# Substitutions in a nanobody against AcrB

The target is the multidrug efflux pump subunit AcrB from Pedobacter.

Target sequence: MSISTMGLKKVTFIAVATIVFGFVGCKQSPKERAVMQVYVSYKEADSATVMKVLDPLQKEISKISNIHKISTSSQKGAGNIIVEFNMDKNIDSAAIEVQNRLTIANTGLPKEAKIYCFRVNNEHKKNKYNQ

Starting nanobody, numbered sequentially along the chain: EVQLVESGGGLVQAGGSLRLSCAASGFTFSTLLTYWYRQAPGKQRVVVASIFSSGSTRYSNSVKGRFTISRDNAKNTVYLQMNSLKPEDTAVYYCARWITGGDMSFFHWGQGTQVTVSS

Predicted starting complex, target first:
């Protein structure tokens, strides 16, 4: 499983390149946003076909309140939607809301497009440079 | 490996009843969101009923009052009781479920069971 050159098992590594937790002289970690990753595997689909699956998914996800940022990317056979929520959004609530929206969007999508939803682990975020 | 197996479909006259079952095998978190979809010939799949981890249920307008979704956590099984069936309820019925392991969830489909309602 991969995300636009950033495999699934490396998903949090992808965000790493631009995010640095760098001025830690005060000993307190910043409060971190809840982040959900939606991964689509669509074997044999080209990037444009994958994007046609991602578009309706992103559209439904965007209806969730308290979203800070949505980032979408596609490649041959795979696609990703990264959903960053506002501060204080509970990750368990975010996961359920995303799942509900993906389910609504999935009614018109081929069963061959496999949809995965990841909660970005807080311990994993602590091991990255900040955003 | 998680599998979802639907059963209970068949041929029934209008006004009749059927109970569909969706049995999960493998390791399953029984409190996850479970959906019943249907797909009539030539149509998109649509959600007709859902049961949330809280136990709350939701129905499409076309089946509200006639269909009841329920679950038996001890048997890892979700049911769809379909009463007052109409010919327009004819479809392949799928159960589908978000399956969660650790920080990952994925959406998994059953194989489907045919329901045919004759006039």
């Amino acid at each position: 499983m991969s995300i636009s050159t950033m495999g699934l098992k490396k998903v949090t590594f992808i965000a790493v390149a631009t995010i640095v937790f760098g001025f830690v002289g005060c000993k307190q970690s910043p409060k971190e946003r809840a982040v959900m990753q939606v991964y689509v595997s669509y074997k044999e689909a080209d990037s444009a076909t994958v994007m046609k699956v991602l578009d309706p998914l992103q559209k439904e996800i965007s209806k969730i309140s308290n979203i800070h940022k949505i980032s979408t990317s596609s490649q041959k056979g795979a696609g990703n939607i990264i959903v960053e929520f506002n501060m204080d959004k509970n990750i368990d609530s975010a996961a359920i809301e995303v799942q509900n929206r993906l389910t609504i969007a999935n009614t018109g999508l081929p069963k061959e497009a496999k949809i995965y939803c990841f909660r970005v682990n807080n311990e994993h975020k602590k091991n990255k440079y900040n955003q | 490996e998680v599998q979802l197996v639907e059963s209970g479909g068949g041929l029934v006259q209008a006004g009749g009843s059927l109970r569909l079952s969706c049995a999960a095998s493998g390791f399953t978190f029984s409190t996850l969101l479970t959906y019943w979809y249907r797909q009539a010939p030539g149509k998109q799949r649509v959600v007709v009923a859902s049961i949330f981890s809280s136990g709350s249920t939701r129905y499409s307008n076309s089946v509200k009052g006639r269909f009841t979704i329920s679950r038996d956590n001890a048997k890892n099984t979700v049911y769809l009781q379909m009463n007052s069936l109409k010919p327009e309820d004819t479809a392949v019925y799928y159960c589908a479920r978000w399956i969660t392991g650790g920080d990952m969830s994925f959406f998994h489909w059953g194989q489907g069971t045919q329901v045919t309602v004759s006039s």

All structures and effects on binding described here are computed, and none has been tested experimentally.

## W98S, M104W and F106N

What do W98S, M104W and F106N do together in CDR3? They are predicted to weaken binding. In the starting sequence, Trp98 packs against target Gln99, Leu102 and Cys117 and hydrogen-bonds to Thr103 and the Gln99 backbone. Binder Met104 and Phe106 rest on target Phe118 and Tyr116, respectively. The new design cannot be placed reliably, perhaps because two aromatic contacts disappear at once.

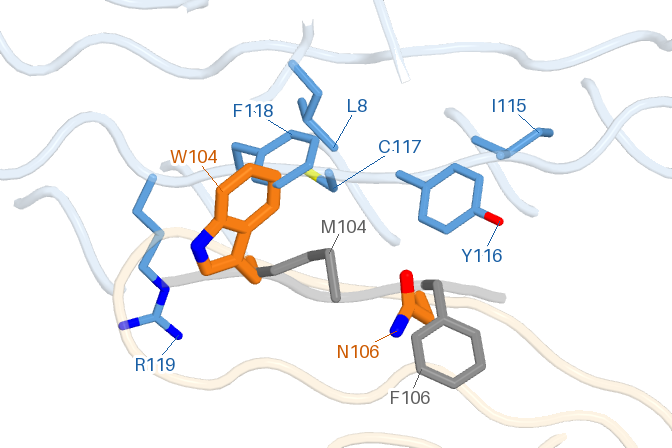
M104W and F106N overlaid on the parent pose near target Tyr116 and Phe118, with old side chains gray, new ones orange and target residues blue. Throughout, dashed lines are the polar contacts of just the one model drawn; a bond that most other predictions lack is treated as absent in the text.

## F29Y, D103T and F106I

How does the starting sequence respond to F29Y, D103T and F106I? The combination is predicted to be neutral and is not kept. Position 29 makes no steady contact either way. Binder Thr103 preserves the backbone hydrogen bond to target Arg119 but loses the aspartate's packing there and its bond to Asn121. Ile106 still meets target Tyr116, suggesting that a ring is optional here.

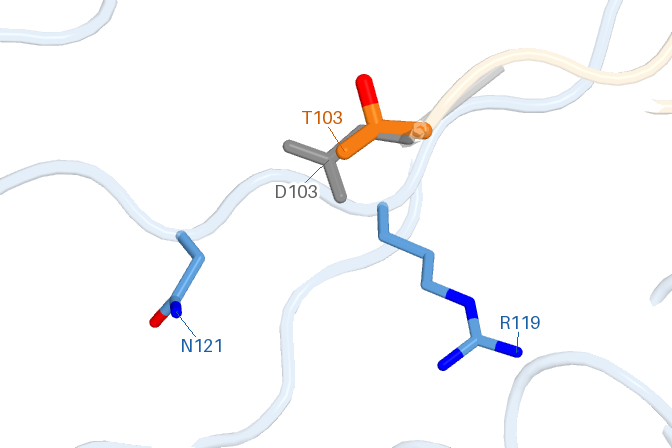
D103T beside target Arg119 and Asn121.

## G101R

What follows from G101R alone? Predicted affinity rises, and this design becomes the parent sequence. Neither glycine nor arginine at this CDR3 position touches the target consistently, so the contacts do not explain the gain. Altered charge or loop flexibility might contribute.

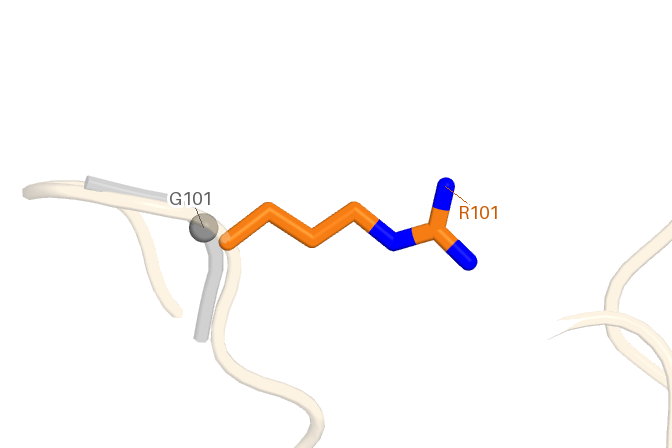
G101R, with no target residue near enough to draw.

## W98R

What is the effect of W98R? It is predicted to be strongly deleterious. The parent's indole spans target Gln99, Leu102 and Cys117 while hydrogen-bonding to Thr103, whereas the arginine design has no dependable pose. Arginine can donate hydrogen bonds too, but its flexible, charged side chain probably cannot replace a broad nonpolar face between the target's helix and strand.

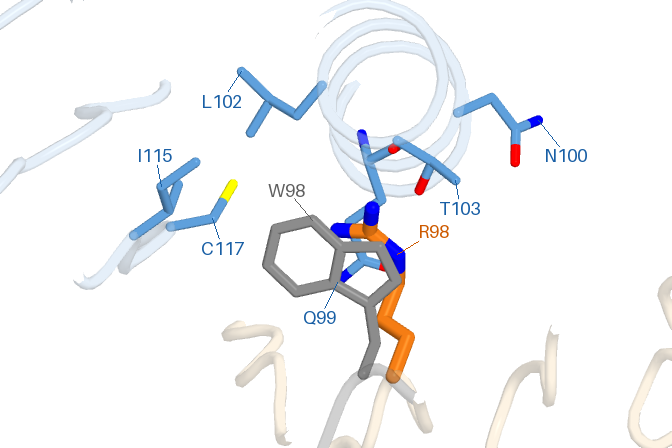
W98R overlaid on the parent pose among target Gln99, Leu102, Thr103 and Cys117.

## F106G

How does F106G compare with the parent sequence? It is a poorer predicted binder. Phe106 lies against target Tyr116, and with glycine the binding mode becomes uncertain. Removing the side chain likely costs that packing and may also loosen the neighboring backbone, which pairs with the target strand.

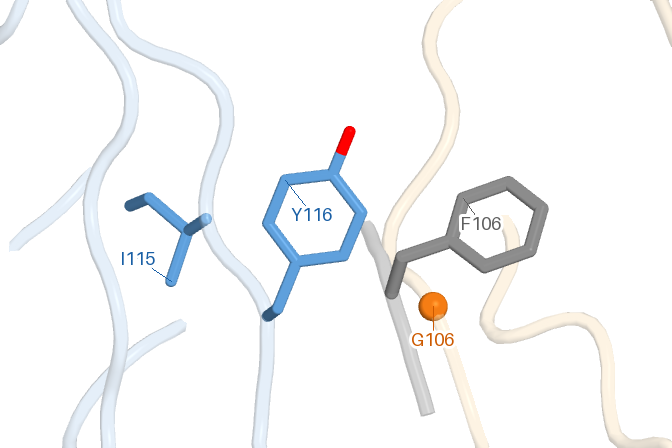
F106G overlaid on the parent pose beside target Ile115 and Tyr116.

## Y35F, S105T and F106Y

What happens with Y35F, S105T and F106Y? Predicted affinity is about unchanged, so the parent sequence stays. Phe35 still packs against target Thr103 but lacks the hydroxyl that bonded to it. Binder Thr105 trades serine's hydrogen bond to target Gln99 for packing and retains the backbone bond to Cys117. Tyr106 keeps the contact with target Tyr116. These conservative substitutions appear tolerated as a group.

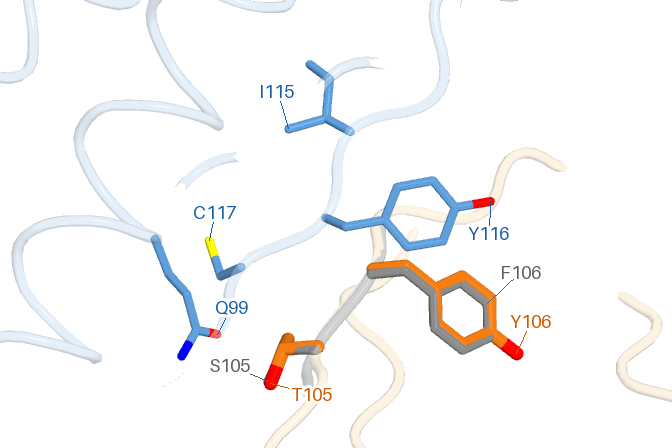
S105T and F106Y with target Gln99, Tyr116 and Cys117.

## W98T, S105M and F106E

How does a design with W98T, S105M and F106E fare? Its predicted affinity is far lower, and no convincing complex emerges. It gives up the Trp98 ring, the serine hydroxyl that bonds to target Gln99, and the phenyl group against target Tyr116. The earlier single substitutions make positions 98 and 106 plausible causes, though their shares cannot be separated here.

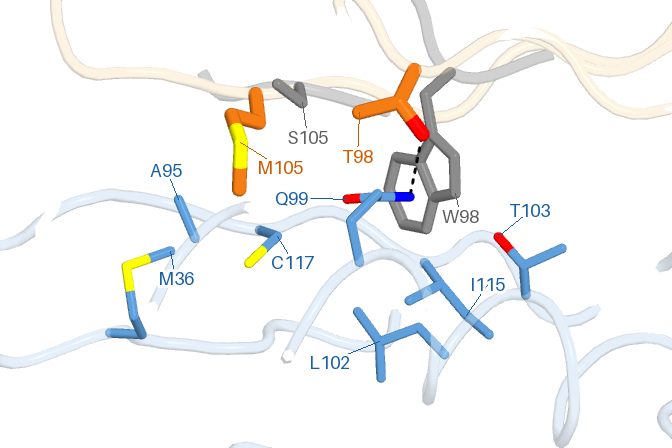
S105M and W98T near target Gln99, Leu102, Thr103 and Cys117.

## T100R, S105R and F107Y

What comes of combining T100R, S105R and F107Y? Predicted affinity falls sharply. In the parent sequence, Thr100 only grazes target Gln99, while Ser105 and Phe107 form backbone hydrogen bonds to target Cys117 and Ile115. Phe107 also leans on target Asn106. The new design's placement is unresolved. Extra bulk or charge may disrupt the strand pairing, but no single substitution can be blamed.

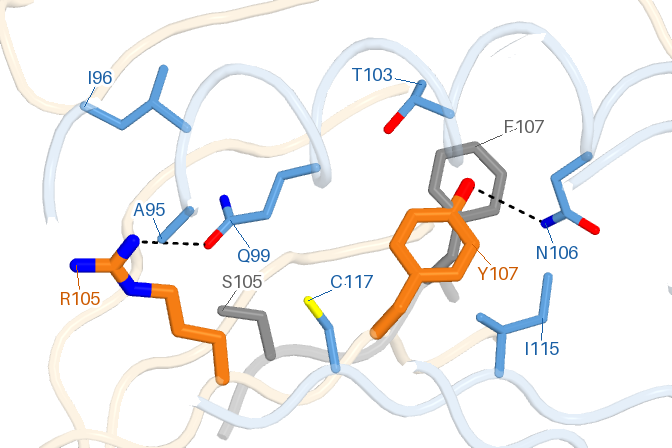
S105R and F107Y near target Gln99, Asn106, Ile115 and Cys117.

## S105W

What does S105W do by itself? It is predicted to be deleterious. Serine hydrogen-bonds to target Gln99 while its backbone pairs with target Cys117, and the tryptophan design yields no trustworthy arrangement. Threonine is tolerated in one combination, whereas methionine and arginine appear in poorer designs, so space here is probably limited.

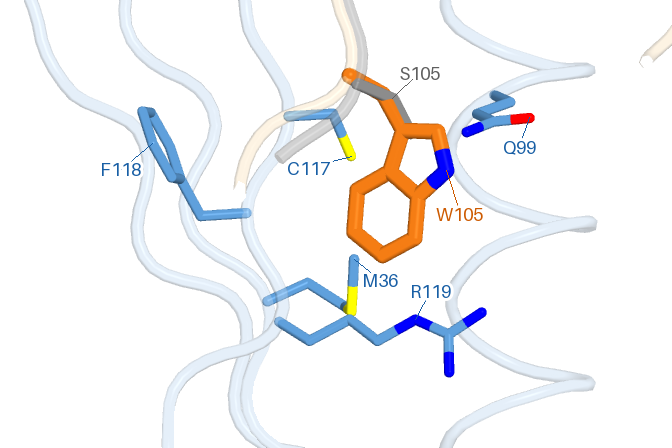
S105W overlaid on the parent pose near target Gln99, Cys117 and Phe118.

## L33M and Y35V

How do L33M and Y35V in CDR1 affect the design? They are predicted to strengthen binding greatly, and both enter the parent sequence. Leu33 only brushes target Gln99 and Asn100, whereas Met33 packs against target Thr103. Val35 touches that same threonine, without tyrosine's hydrogen bond.

Elsewhere, binder Gln44 gains packing with target Thr107, and binder Phe52 with target Asn100. Binder Arg45 exchanges its contact with target Lys111 for a bond to the Asn106 backbone, and binder Asp103 stops packing against target Arg119. The pair may let the helix settle differently against the nanobody, although neither substitution is tested alone.

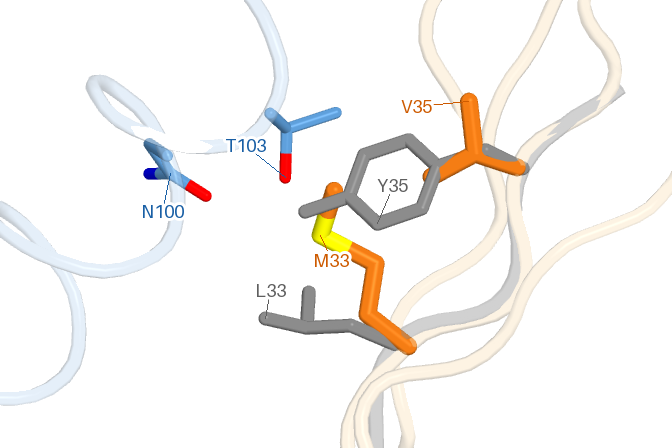
Y35V and L33M near target Asn100 and Thr103, with the old binder overlaid on the new pose.

## R101V

What does R101V do to this parent sequence? Predicted affinity is much lower. Neither residue holds a steady target contact, and binder Gln44 loses its packing with target Thr107. That hardly explains so large an effect. Arginine outperforms both glycine and valine here, possibly through charge or loop conformation.

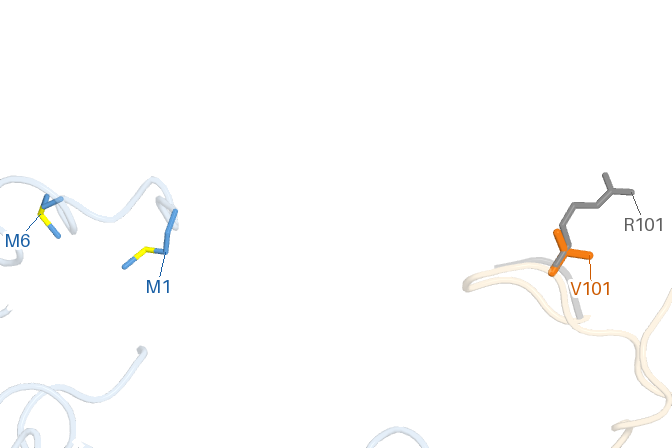
R101V with target Met1 and Met6.

## M33L and F107L

What results from pairing M33L with F107L? The design is a poorer predicted binder. Position 33 shifts from target Thr103 to Asn100. Leu107 scarcely reaches target Asn106 and Ile115, losing phenylalanine's packing and backbone bond. Binder Leu32 and Val47 gain contacts, but Tyr37 and Gln44 lose theirs with target Thr107, and Arg45 loses its bond to target Asn106. Either substitution could drive this rearrangement.

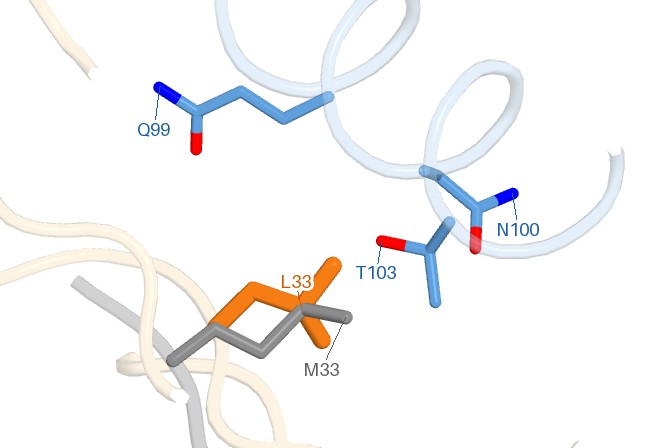
M33L beside target Gln99, Asn100 and Thr103.

## F106Y and F107L

How do F106Y and F107L behave together? They are predicted to weaken binding severely. Tyr106 maintains packing with target Tyr116, but Leu107 again makes only glancing contact with target Asn106 and Ile115. Binder Tyr37 and Trp109 also lose packing with target Thr107 and Lys111, respectively. F107L is the likelier cause because it recurs in two poorer designs, though it is never isolated.

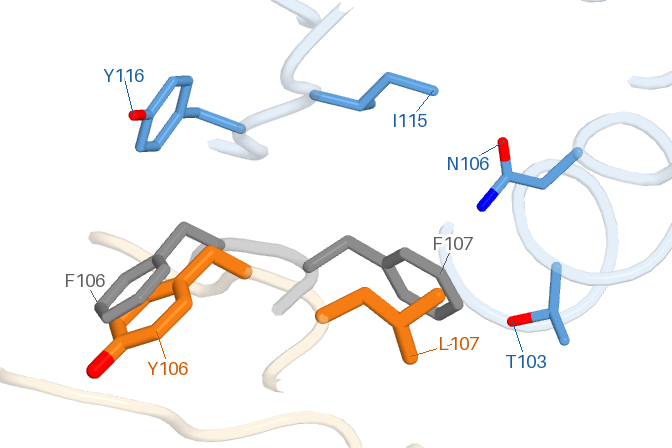
F107L and F106Y near target Asn106, Ile115 and Tyr116.

## F52I

What is the consequence of F52I in CDR2? It is predicted to be neutral and is not carried forward. Phe52 rests against target Asn100, whereas isoleucine makes no lasting contact, and binder Met33 also loses its packing with target Thr103. These contacts seem dispensable in this setting.

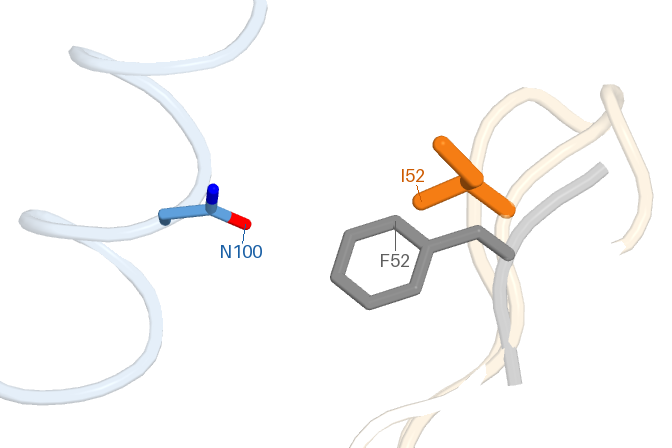
F52I beside target Asn100.

## F52Y, M104G and F106I

What happens when F52Y, M104G and F106I are combined? The set is predicted to be beneficial, and all three are kept. Tyr52 retains packing with target Asn100 and adds a hydrogen bond, a natural pairing of hydroxyl and amide. Gly104 largely gives up methionine's contacts with target Tyr116 and Phe118, while Ile106 still meets that tyrosine. Binder Tyr37 gains packing with target Asn106, and binder Asp103 loses its backbone bond to target Arg119. The new hydrogen bond may help, but the gain can be assigned only to the set.

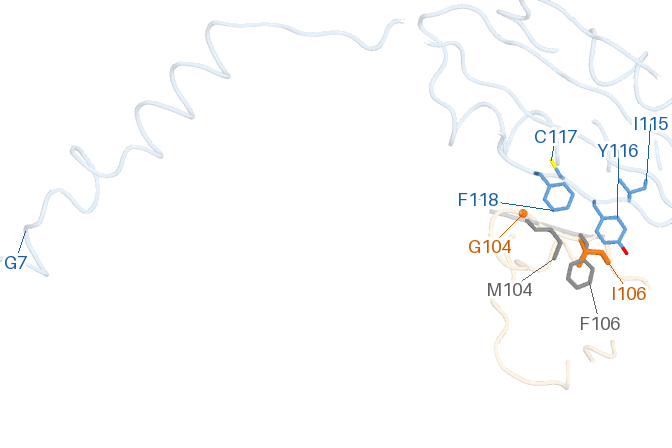
M104G and F106I along target Ile115, Tyr116, Cys117 and Phe118.

## The resulting design

The best design overall carries L33M, Y35V, F52Y, G101R, M104G and F106I. Its interface is modeled with confidence, and its predicted affinity is far higher than that of the starting sequence.

Final sequence: EVQLVESGGGLVQAGGSLRLSCAASGFTFSTLMTVWYRQAPGKQRVVVASIYSSGSTRYSNSVKGRFTISRDNAKNTVYLQMNSLKPEDTAVYYCARWITRGDGSIFHWGQGTQVTVSS

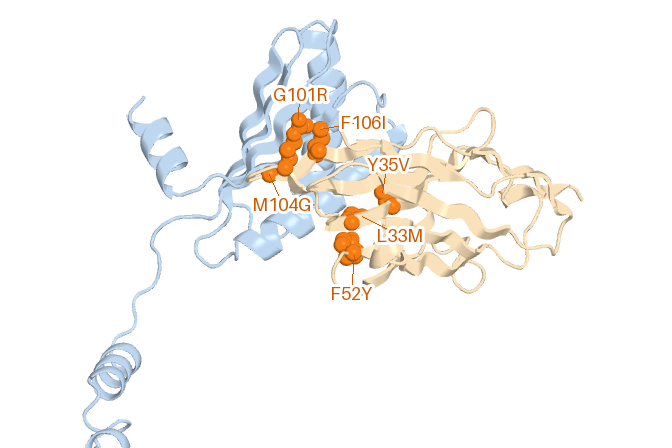
The final complex, with the target pale blue, the binder pale orange and side chains that differ from the start as orange spheres.

## What the predictions favor

The predictions favor a binder that engages both the target's helix, from Gln99 to Gly108, and its strand around Ile115 to Cys117. Binder Trp98 bridges the two with a large aromatic ring. Positions 105 and 107 pair with the strand backbone and appear to prefer a small polar residue and phenylalanine, respectively. Between them, position 106 accepts phenylalanine, isoleucine or, in at least one combination, tyrosine against target Tyr116.

Along the helix, the models favor binder Met33 and Val35 together against target Thr103, and Tyr52 against target Asn100 in the company of M104G and F106I. Framework residues Tyr37, Gln44, Arg45 and Trp109 hold the helix end and the following loop. Binder Arg101 is also favored, despite having no steady contact.

The predictions argue against replacing Trp98 or Arg101, adding a bulky side chain at 105, or stripping position 106 to glycine. Leucine at 107 also looks worth avoiding, though that evidence comes only from combined substitutions.